Researcher: The target is nucleoside diphosphate kinase: MSFETTLVLIKPDAIQRNLSGKIINRIENTGLKIVGLKMIKIDKKLAKKHYQEHQEKPFFENLVDFISSSPVLAIAISGPNSIQKIRTLMGQTNPLDSPPGTIRGDYGIDLERNLIHGSANDSDALRELELFFDKKEIQNFKKSIDEWTGWTTEA

The starting design is a 67-residue minibinder: QSPLEEAQDSMRAFDMSQDEAAKLVRSYDEAEGGKGESKQTRLFIEALMEALGASSPKELYEYLKNH

The predicted pose of the binder on its target:
């Protein structure tokens, strides 16, 4: 089984509330590998591409305005089952329904101010990674702990 | 099935199952005057009501629970 890579955005509310360090720590504690990390300002053009399939919905403009209102951290995260592991760590979209121990349950405010985006599935992850990262911004490297986290190969 | 599919597209935009959306709508309806609800929550609920032809959050909740 090949390892998968997912996209995470630490969203404007998390940046403005000084929660980015806490969120990165939570991600690292999963044993998944951060393979790309950058701060970006998502302009309106990029935000509209990200949300393109919802452009006819009444909430589209508010999504675009929110994600573009502050710099964000874009993170590429690799590992076995990384897409699902990240989504489990995030909690549910509504923080009021998110269990303690999840990012949203511990720190989230409401449906809009829920701190973090994580790709929903394999096809979304591929599309979103291509949208936010150049190939050269993704690193392929070994870590000392790989044998403890399931990255070890015996080939 | 166009109206339900349109509503489900809105739920996918927010990574919400139908049950999660129903719970949100119920909470929204119980919060008299919508006090404390974000603009995004209101717009999402309005999108669902428009897609399904519901005229109130109560009617929307009943639709989501029965379909």
């Amino acid at each position: 089984m090949s390892f998968e890579t997912t996209l995470v955005l630490i969203k404007p509310d998390a940046i403005q509330r000084n929660l980015s360090g806490k969120i990165i720590n939570r991600i690292e504690n999963t044993g998944l590998k951060i393979v790309g990390l950058k701060m970006i300002k998502i302009d309106k053009k990029l935000a509209k591409k990200h949300y393109q399939e919802h452009q006819e919905k009444p909430f589209f403009e508010n999504l675009v305005d929110f994600i573009s209102s502050s710099p964000v951290l874009a993170i590429a995260i690799s590992g076995p089952n990384s897409i699902q592991k990240i989504r489990t760590l995030m909690g549910q979209t509504n923080p009021l329904d998110s269990p303690p121990g999840t990012i949203r349950g511990d720190y989230g405010i409401d449906l809009e101010r829920n701190l973090i985006h994580g790709s929903a599935n394999d096809s979304d992850a591929l599309r979103e990674l291509e949208l936010f990262f150049d190939k050269k911004e993704i690193q392929n490297f070994k870590k000392s702990i790989d044998e403890w986290t399931g990255w070890t190969t015996e080939a | 099935q166009s109206p339900l599919e349109e509503a489900q597209d809105s739920m996918r935009a927010f990574d919400m199952s139908q049950d999660e959306a129903a719970k949100l709508v119920r909470s929204y309806d119980e919060a008299e005057g919508g006090k404390g609800e974000s603009k995004q929550t209101r717009l999402f609920i309005e999108a669902l009501m428009e897609a399904l032809g519901a005229s109130s959050p109560k009617e929307l909740y009943e639709y989501l629970k029965n379909h």

How does it sit?

Modeller: Its first and third helices flank the target's Phe59, which binder residues Ser10, Ala13, Phe14, Leu43 and Ala47 all touch. The binder's Asp15 forms a salt bridge with target Arg87. Every structure and binding verdict here is computed, not measured.

Researcher: Take the binder replacements Ser10→Asp and Gln40→Phe. Ser10 also hydrogen-bonds to target Lys57, while Gln40 bonds to Asn62 and touches Leu63 and Glu112.

Modeller: Computed binding goes down. Asp10 pairs with Lys57 and Phe40 adds target Phe59 and Leu111, but both hydrogen bonds go, as does binder Phe14's contact with Leu111. The ring may crowd its neighbor. The starting design remains the parent, the best so far, on which each variant is built.

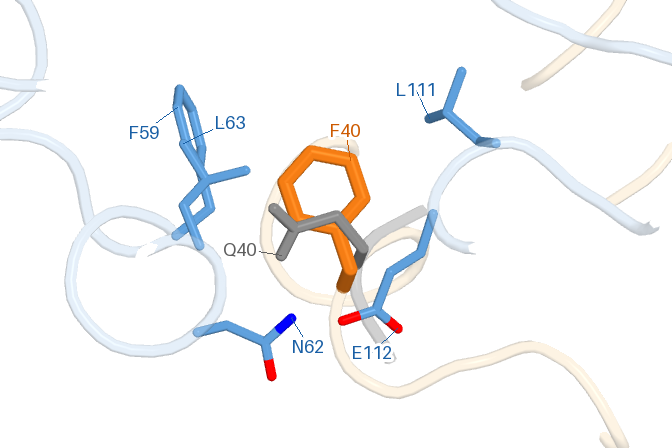
Gln40→Phe beside target Phe59, Asn62, Leu63, Leu111 and Glu112, with the old side chain gray, the new orange and the target blue. Each close-up shows one of several predicted models, with close polar atoms joined by dashes; the description keeps to bonds found in a majority of the models.

Researcher: What about Asp9→Ser and Ser27→Arg? Asp9 grazes target Lys57; Ser27, in helix 2, has no steady partner.

Modeller: The calculation favors this pair, which becomes the parent. Ser9 hydrogen-bonds to Lys57, and Arg27 lies against target Leu96 and bridges to Asp97. Arginine's length and charge probably help, though either replacement could contribute.

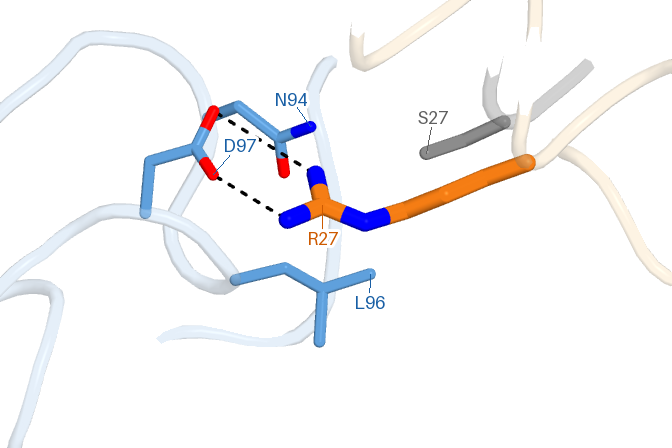
Ser27→Arg with target Asn94, Leu96 and Asp97.

Researcher: And Glu6→Trp, Ser10→Trp and Leu43→Tyr? The first two meet target Lys57, and Leu43 rests on Phe59 and Asn62.

Modeller: They are predicted to impair binding severely, and no reliable pose emerges. Three large rings may simply not fit.

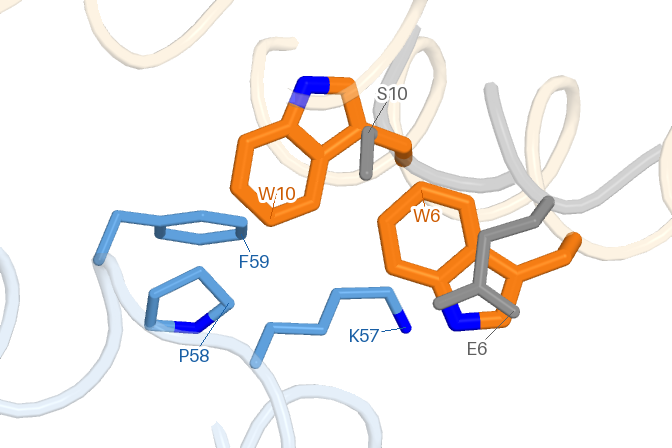
Ser10→Trp and Glu6→Trp near target Lys57, Pro58 and Phe59.

Researcher: Suppose Gln40→Phe comes with Leu43→Asn. Both original residues contact target Asn62.

Modeller: That is inferior by the score. Phe40 reaches target Leu111, and Asn43 takes over the hydrogen bond to Asn62. A polar amide may cover target Phe59 poorly, but the ring could also be responsible.

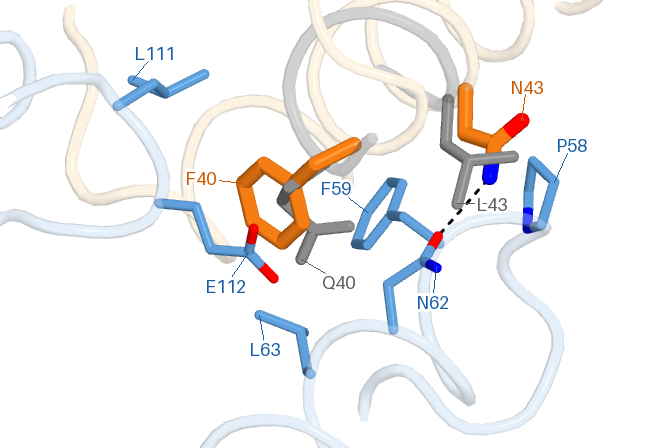
Gln40→Phe and Leu43→Asn among target Phe59, Asn62, Leu63 and Leu111.

Researcher: What does Arg27→Ala do alone, at the contact with target Leu96 and Asp97?

Modeller: Computed binding falls. Alanine reaches neither, and binder Lys23 pairs with Asp97 instead without making up the loss. So Arg27 itself appears to contribute.

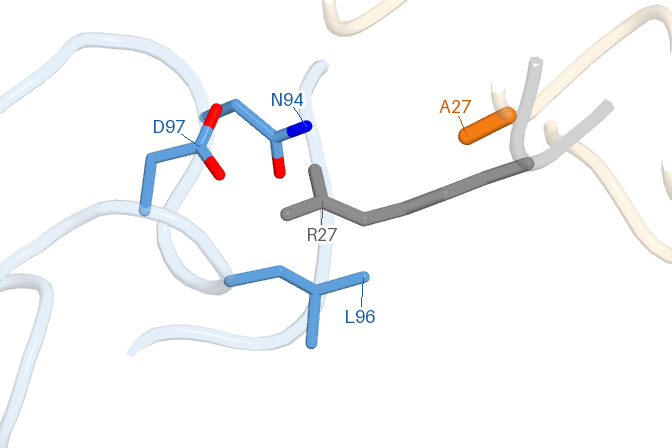
Arg27→Ala opposite target Leu96 and Asp97.

Researcher: Consider Ala13→Gly, Glu20→Pro and Gln40→Glu. Ala13 touches target His54 and Phe59, Glu20 brushes Gln92, and Gln40 bonds to Asn62.

Modeller: The calculation strongly disfavors them, leaving the pose uncertain. Glycine and proline can destabilize helices, and Glu40 might repel target Glu112; the effects cannot be separated.

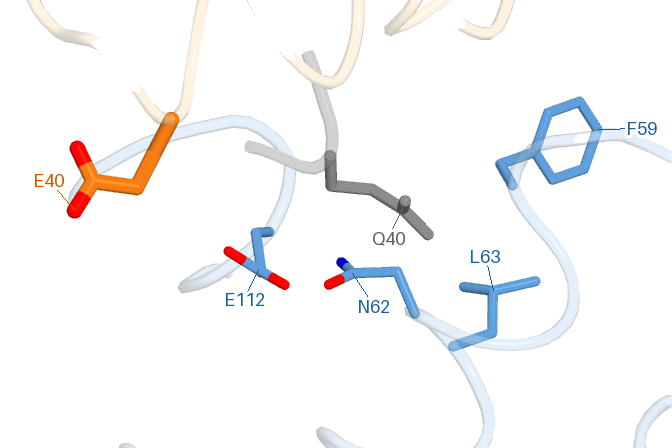
Gln40→Glu, laid onto the parent's pose, near target Asn62 and Glu112.

Researcher: How about Ser10→Asp with Ala13→Ile? Both positions lie against target Phe59, with Ser10 bonded to Lys57.

Modeller: These are predicted to impair binding. Asp10 bridges to Lys57, Ile13 keeps alanine's partners, and binder Met16 gains target Thr93 and Leu111. Binder Ser9 loses its hydrogen bond, but the contacts offer no clear explanation.

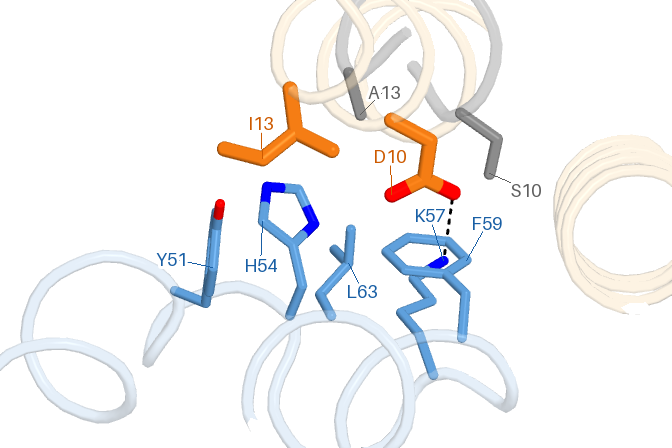
Ser10→Asp and Ala13→Ile with target His54, Lys57 and Phe59.

Researcher: What of Ala13→Ile, Phe14→Leu and Gln40→Leu? Ala13 meets target His54 and Phe59, Phe14 meets Phe59 and Leu111, and Gln40 meets Asn62, Leu63 and Glu112.

Modeller: Computed binding goes up, and all three carry forward. Ile13 adds target Lys57, Leu14 trades Leu111 for Leu63, and Leu40 gives up the Asn62 bond while reaching Phe59 and Leu111. Branched aliphatic side chains seem to fit this hydrophobic patch together, though none earns individual credit.

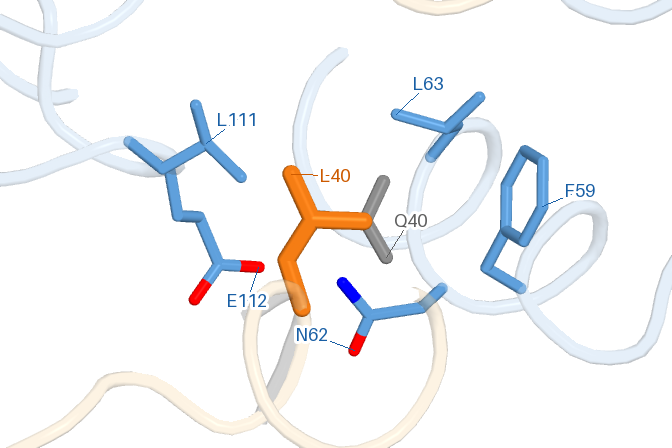
Gln40→Leu against target Phe59, Leu63, Leu111 and Glu112.

Researcher: Take Glu6→His, Leu24→Arg and Arg27→Ser. Glu6 makes a backbone hydrogen bond with target Lys57, Leu24 skims Asn94 and Leu111, and Arg27 holds Leu96 and Asp97.

Modeller: This variant is far inferior by the score and has no dependable pose. Losing Arg27 probably contributes, and a charge near Leu111 may add to the cost.

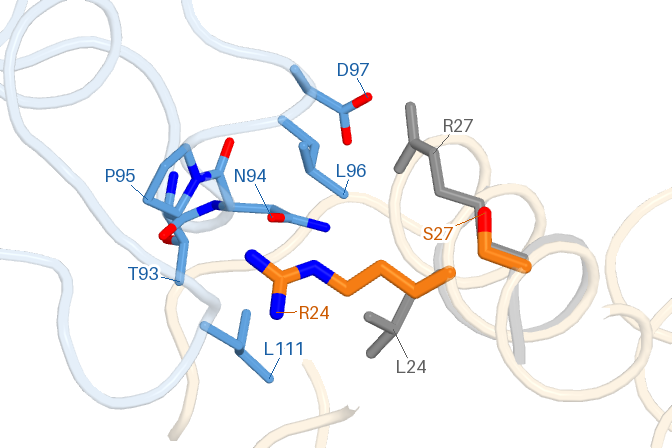
Arg27→Ser and Leu24→Arg, laid onto the parent's pose, near target Leu96, Asp97 and Leu111.

Researcher: And Ser10→Ile with Lys23→His? Ser10 bonds to target Lys57; Lys23 hardly reaches Asp97.

Modeller: Computed binding is essentially unchanged, so the parent stays. Ile10 keeps target Phe59, and His23 hydrogen-bonds to Asp97, perhaps offsetting the bonds that helix 1 loses to Lys57.

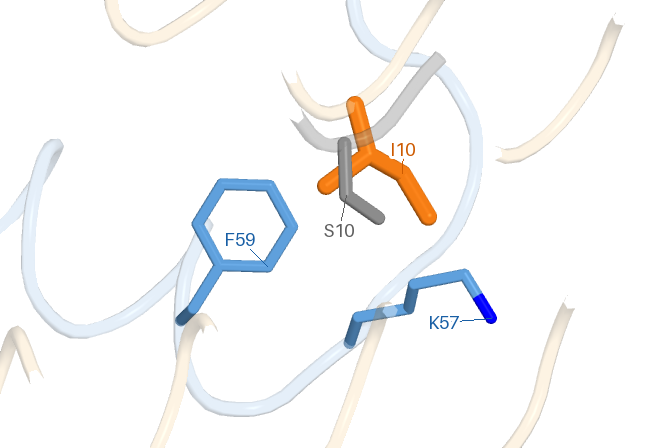
Ser10→Ile beside target Lys57 and Phe59.

Researcher: What happens with Met16→Phe and Lys39→Tyr? Met16, in a loop, lies on target Thr93 and Leu111, and Lys39 on Asn62.

Modeller: The calculation disfavors them. Phe16 finds no new partner, Tyr39 scarcely meets Asn62, and binder Ser9 loses its bond to target Lys57. Flexible chains may follow these surfaces better than rings.

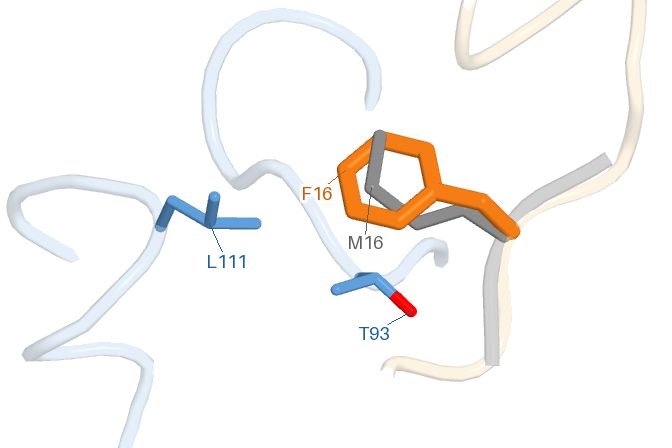
Met16→Phe with target Thr93 and Leu111.

Researcher: Then Glu20→Asp, Lys23→Arg and Leu40→Phe? Glu20 touches target Gln92, Lys23 is just within reach of Asp97, and Leu40 covers Phe59, Leu63, Leu111 and Glu112.

Modeller: Computed binding drops. Arg23 bridges to Asp97, but Asp20 sits near that same negative charge and may be repelled. Phe40 adds target Asn62 while binder Leu43 loses it.

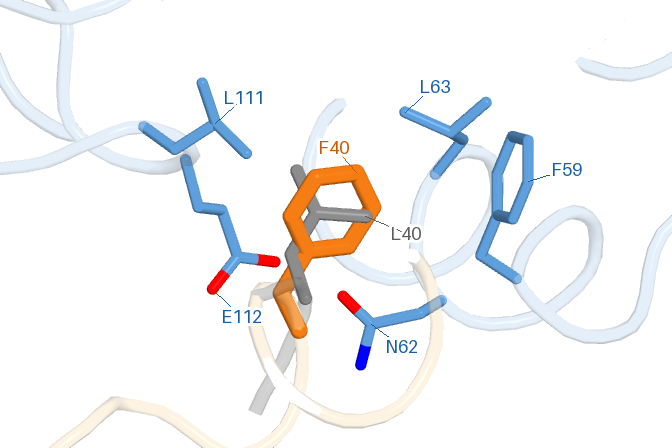
Leu40→Phe amid target Phe59, Asn62, Leu63, Leu111 and Glu112.

Researcher: Consider Ser9→Trp, Leu24→Met and Phe44→Ile. Ser9 bonds to target Lys57, Leu24 grazes Asn94 and Leu111, and Phe44 touches Phe59.

Modeller: They are predicted to impair binding greatly. Trp9 only brushes target Glu53 and His54, Met24 stays marginal, and Ile44 keeps Phe59. Binder positions 6 and 9 lose their Lys57 bonds, but that alone hardly explains so large a fall.

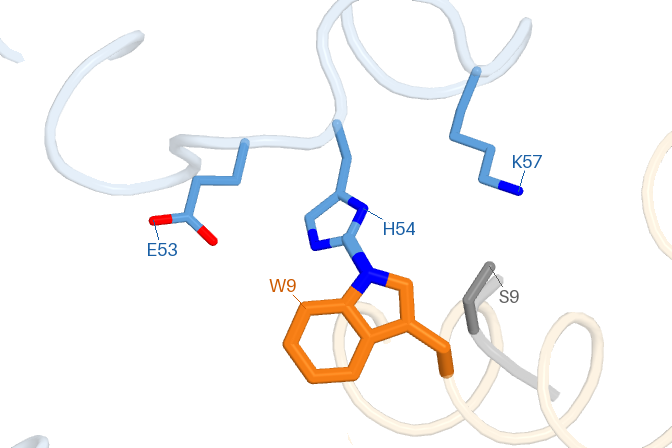
Ser9→Trp near target Glu53, His54 and Lys57.

Researcher: What about Ser10→Asp alone, where serine meets target Lys57 and Phe59?

Modeller: It is superior by the score and becomes the parent. Asp10 keeps Phe59 and forms a salt bridge with Lys57, apparently outweighing the hydrogen bonds lost at binder positions 6 and 9. Binder Ile13 shifts from target His54 to Phe60, and Leu24 settles on Leu111. Both earlier Asp10 variants made this bridge too, so its benefit probably depends on the surrounding residues.

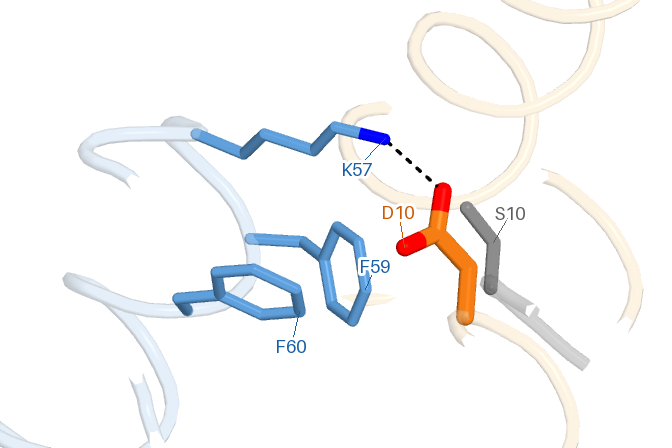
Ser10→Asp with target Lys57, Phe59 and Phe60.

Researcher: And Glu20→Arg with Lys23→Arg, which face target Gln92 and, loosely, Asp97?

Modeller: Computed binding goes down sharply. Arg20 hydrogen-bonds to Gln92 and Arg23 pairs with Asp97, yet binder Met16 and Leu24 leave target Leu111, and Ile13 leaves Phe60. The polar gains may come at the expense of hydrophobic packing.

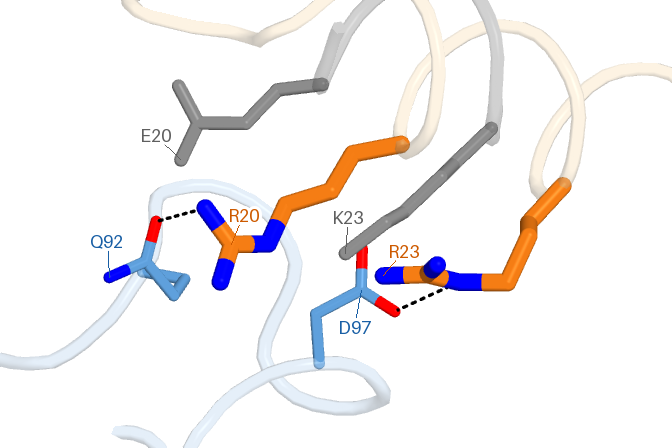
Glu20→Arg and Lys23→Arg opposite target Gln92 and Asp97.

Researcher: How does Leu40→Met fare? Leucine contacts target Phe59, Leu63, Leu111 and Glu112.

Modeller: It is heavily disfavored by the calculation. Methionine trades Leu111 for Asn62, while binder Leu14 loses Phe59 and Ile13 loses target Phe60. Leucine's shape seems to matter beyond its hydrophobicity.

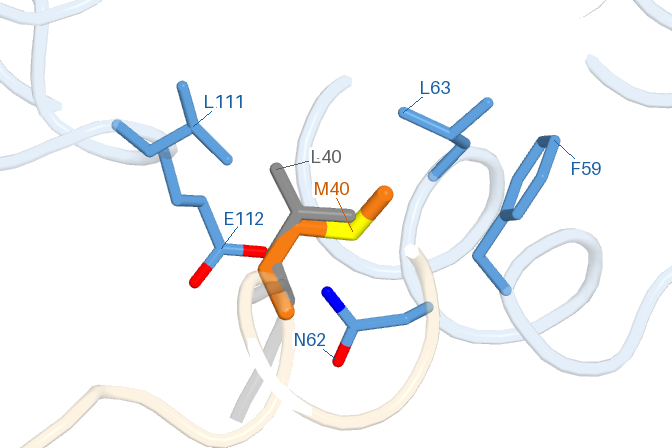
Leu40→Met among target Phe59, Asn62, Leu63 and Leu111.

Researcher: What about Leu14→Phe? Leu14 touches target Phe59 and Leu63, and its backbone bonds to Thr93.

Modeller: This reversion is predicted to impair binding substantially. The ring keeps those contacts and adds target Leu111, but binder Leu24 loses Leu111 and Ile13 loses target Phe60. The extra bulk probably displaces its neighbors.

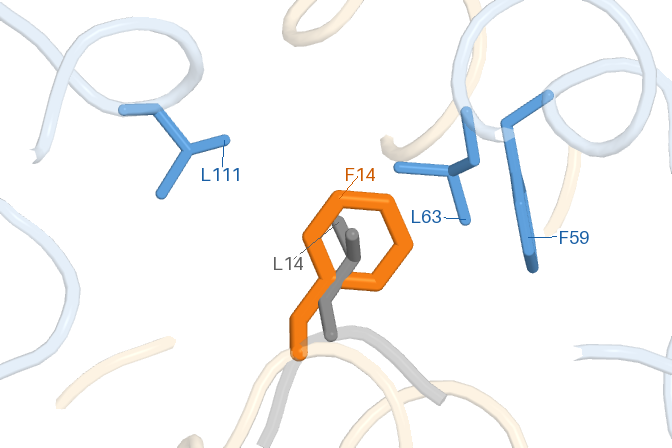
Leu14→Phe against target Phe59, Leu63 and Leu111.

Researcher: Suppose Leu40→Phe joins Phe44→Tyr. Both original residues rest on target Phe59.

Modeller: The result is much inferior by the score. Both rings touch Phe59, and binder Ser9 and Asp10 bond to target His54, but binder Leu14 loses Phe59 and Leu63. Crowding by Phe40 would fit all its appearances, though it never comes alone.

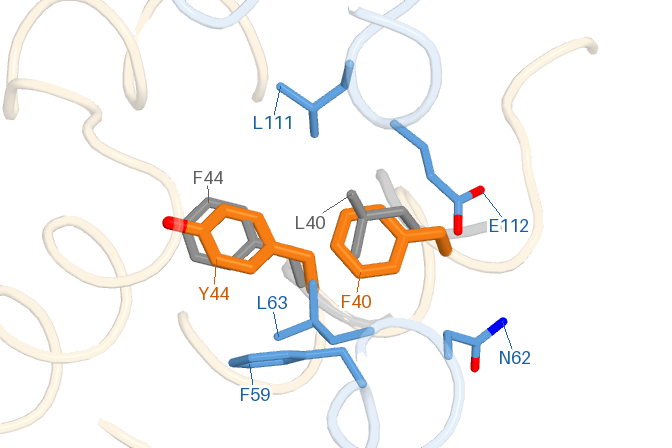
Leu40→Phe and Phe44→Tyr near target Phe59, Leu63 and Leu111.

Researcher: And Leu14→Gln, at that contact with target Phe59 and Leu63?

Modeller: Computed binding falls steeply. Glutamine retains only the backbone bond to target Thr93, and binder Asp10, Ile13 and Leu24 each lose a hydrophobic partner. The position apparently needs a nonpolar side chain as well as the right size.

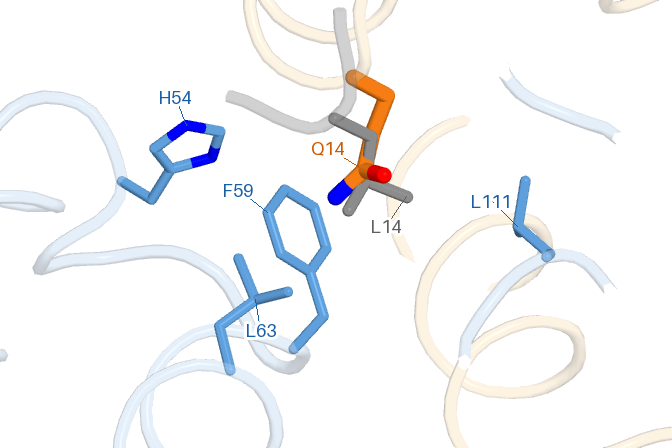
Leu14→Gln beside target Phe59, Leu63 and Leu111.

Researcher: Which design is best overall?

Modeller: The one carrying Asp9→Ser, Ser10→Asp, Ala13→Ile, Phe14→Leu, Ser27→Arg and Gln40→Leu. It has a confidently modelled interface and is predicted to bind far better than the start: QSPLEEAQSDMRILDMSQDEAAKLVRRYDEAEGGKGESKLTRLFIEALMEALGASSPKELYEYLKNH

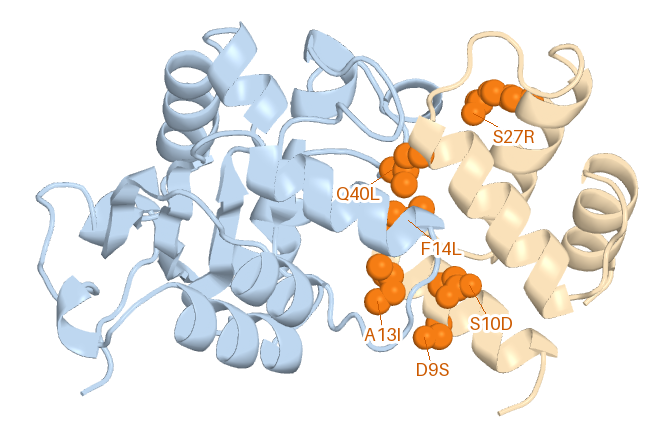
The final complex, with the target pale blue, the binder pale orange and the side chains that differ from the start as orange spheres.

Researcher: So what does this target want from a binder?

Modeller: The predictions favor closely fitted hydrophobic side chains over the target's Phe59, Leu63 and Leu111. Leucines at binder positions 14 and 40 have the clearest support, with Ile13, Met16, Leu24, Leu43 and Phe44 completing the packing. Around that core, they favor complementary charges: binder Asp10 for target Lys57 and Arg27 for Asp97, with Asp15 keeping its untested bridge to Arg87.

They disfavor phenylalanine or glutamine at 14, methionine at 40 and alanine at 27. Combined replacements also suggest avoiding extra aromatic bulk, helix-breaking residues, an acid near target Asp97, and polar contacts gained by loosening the core.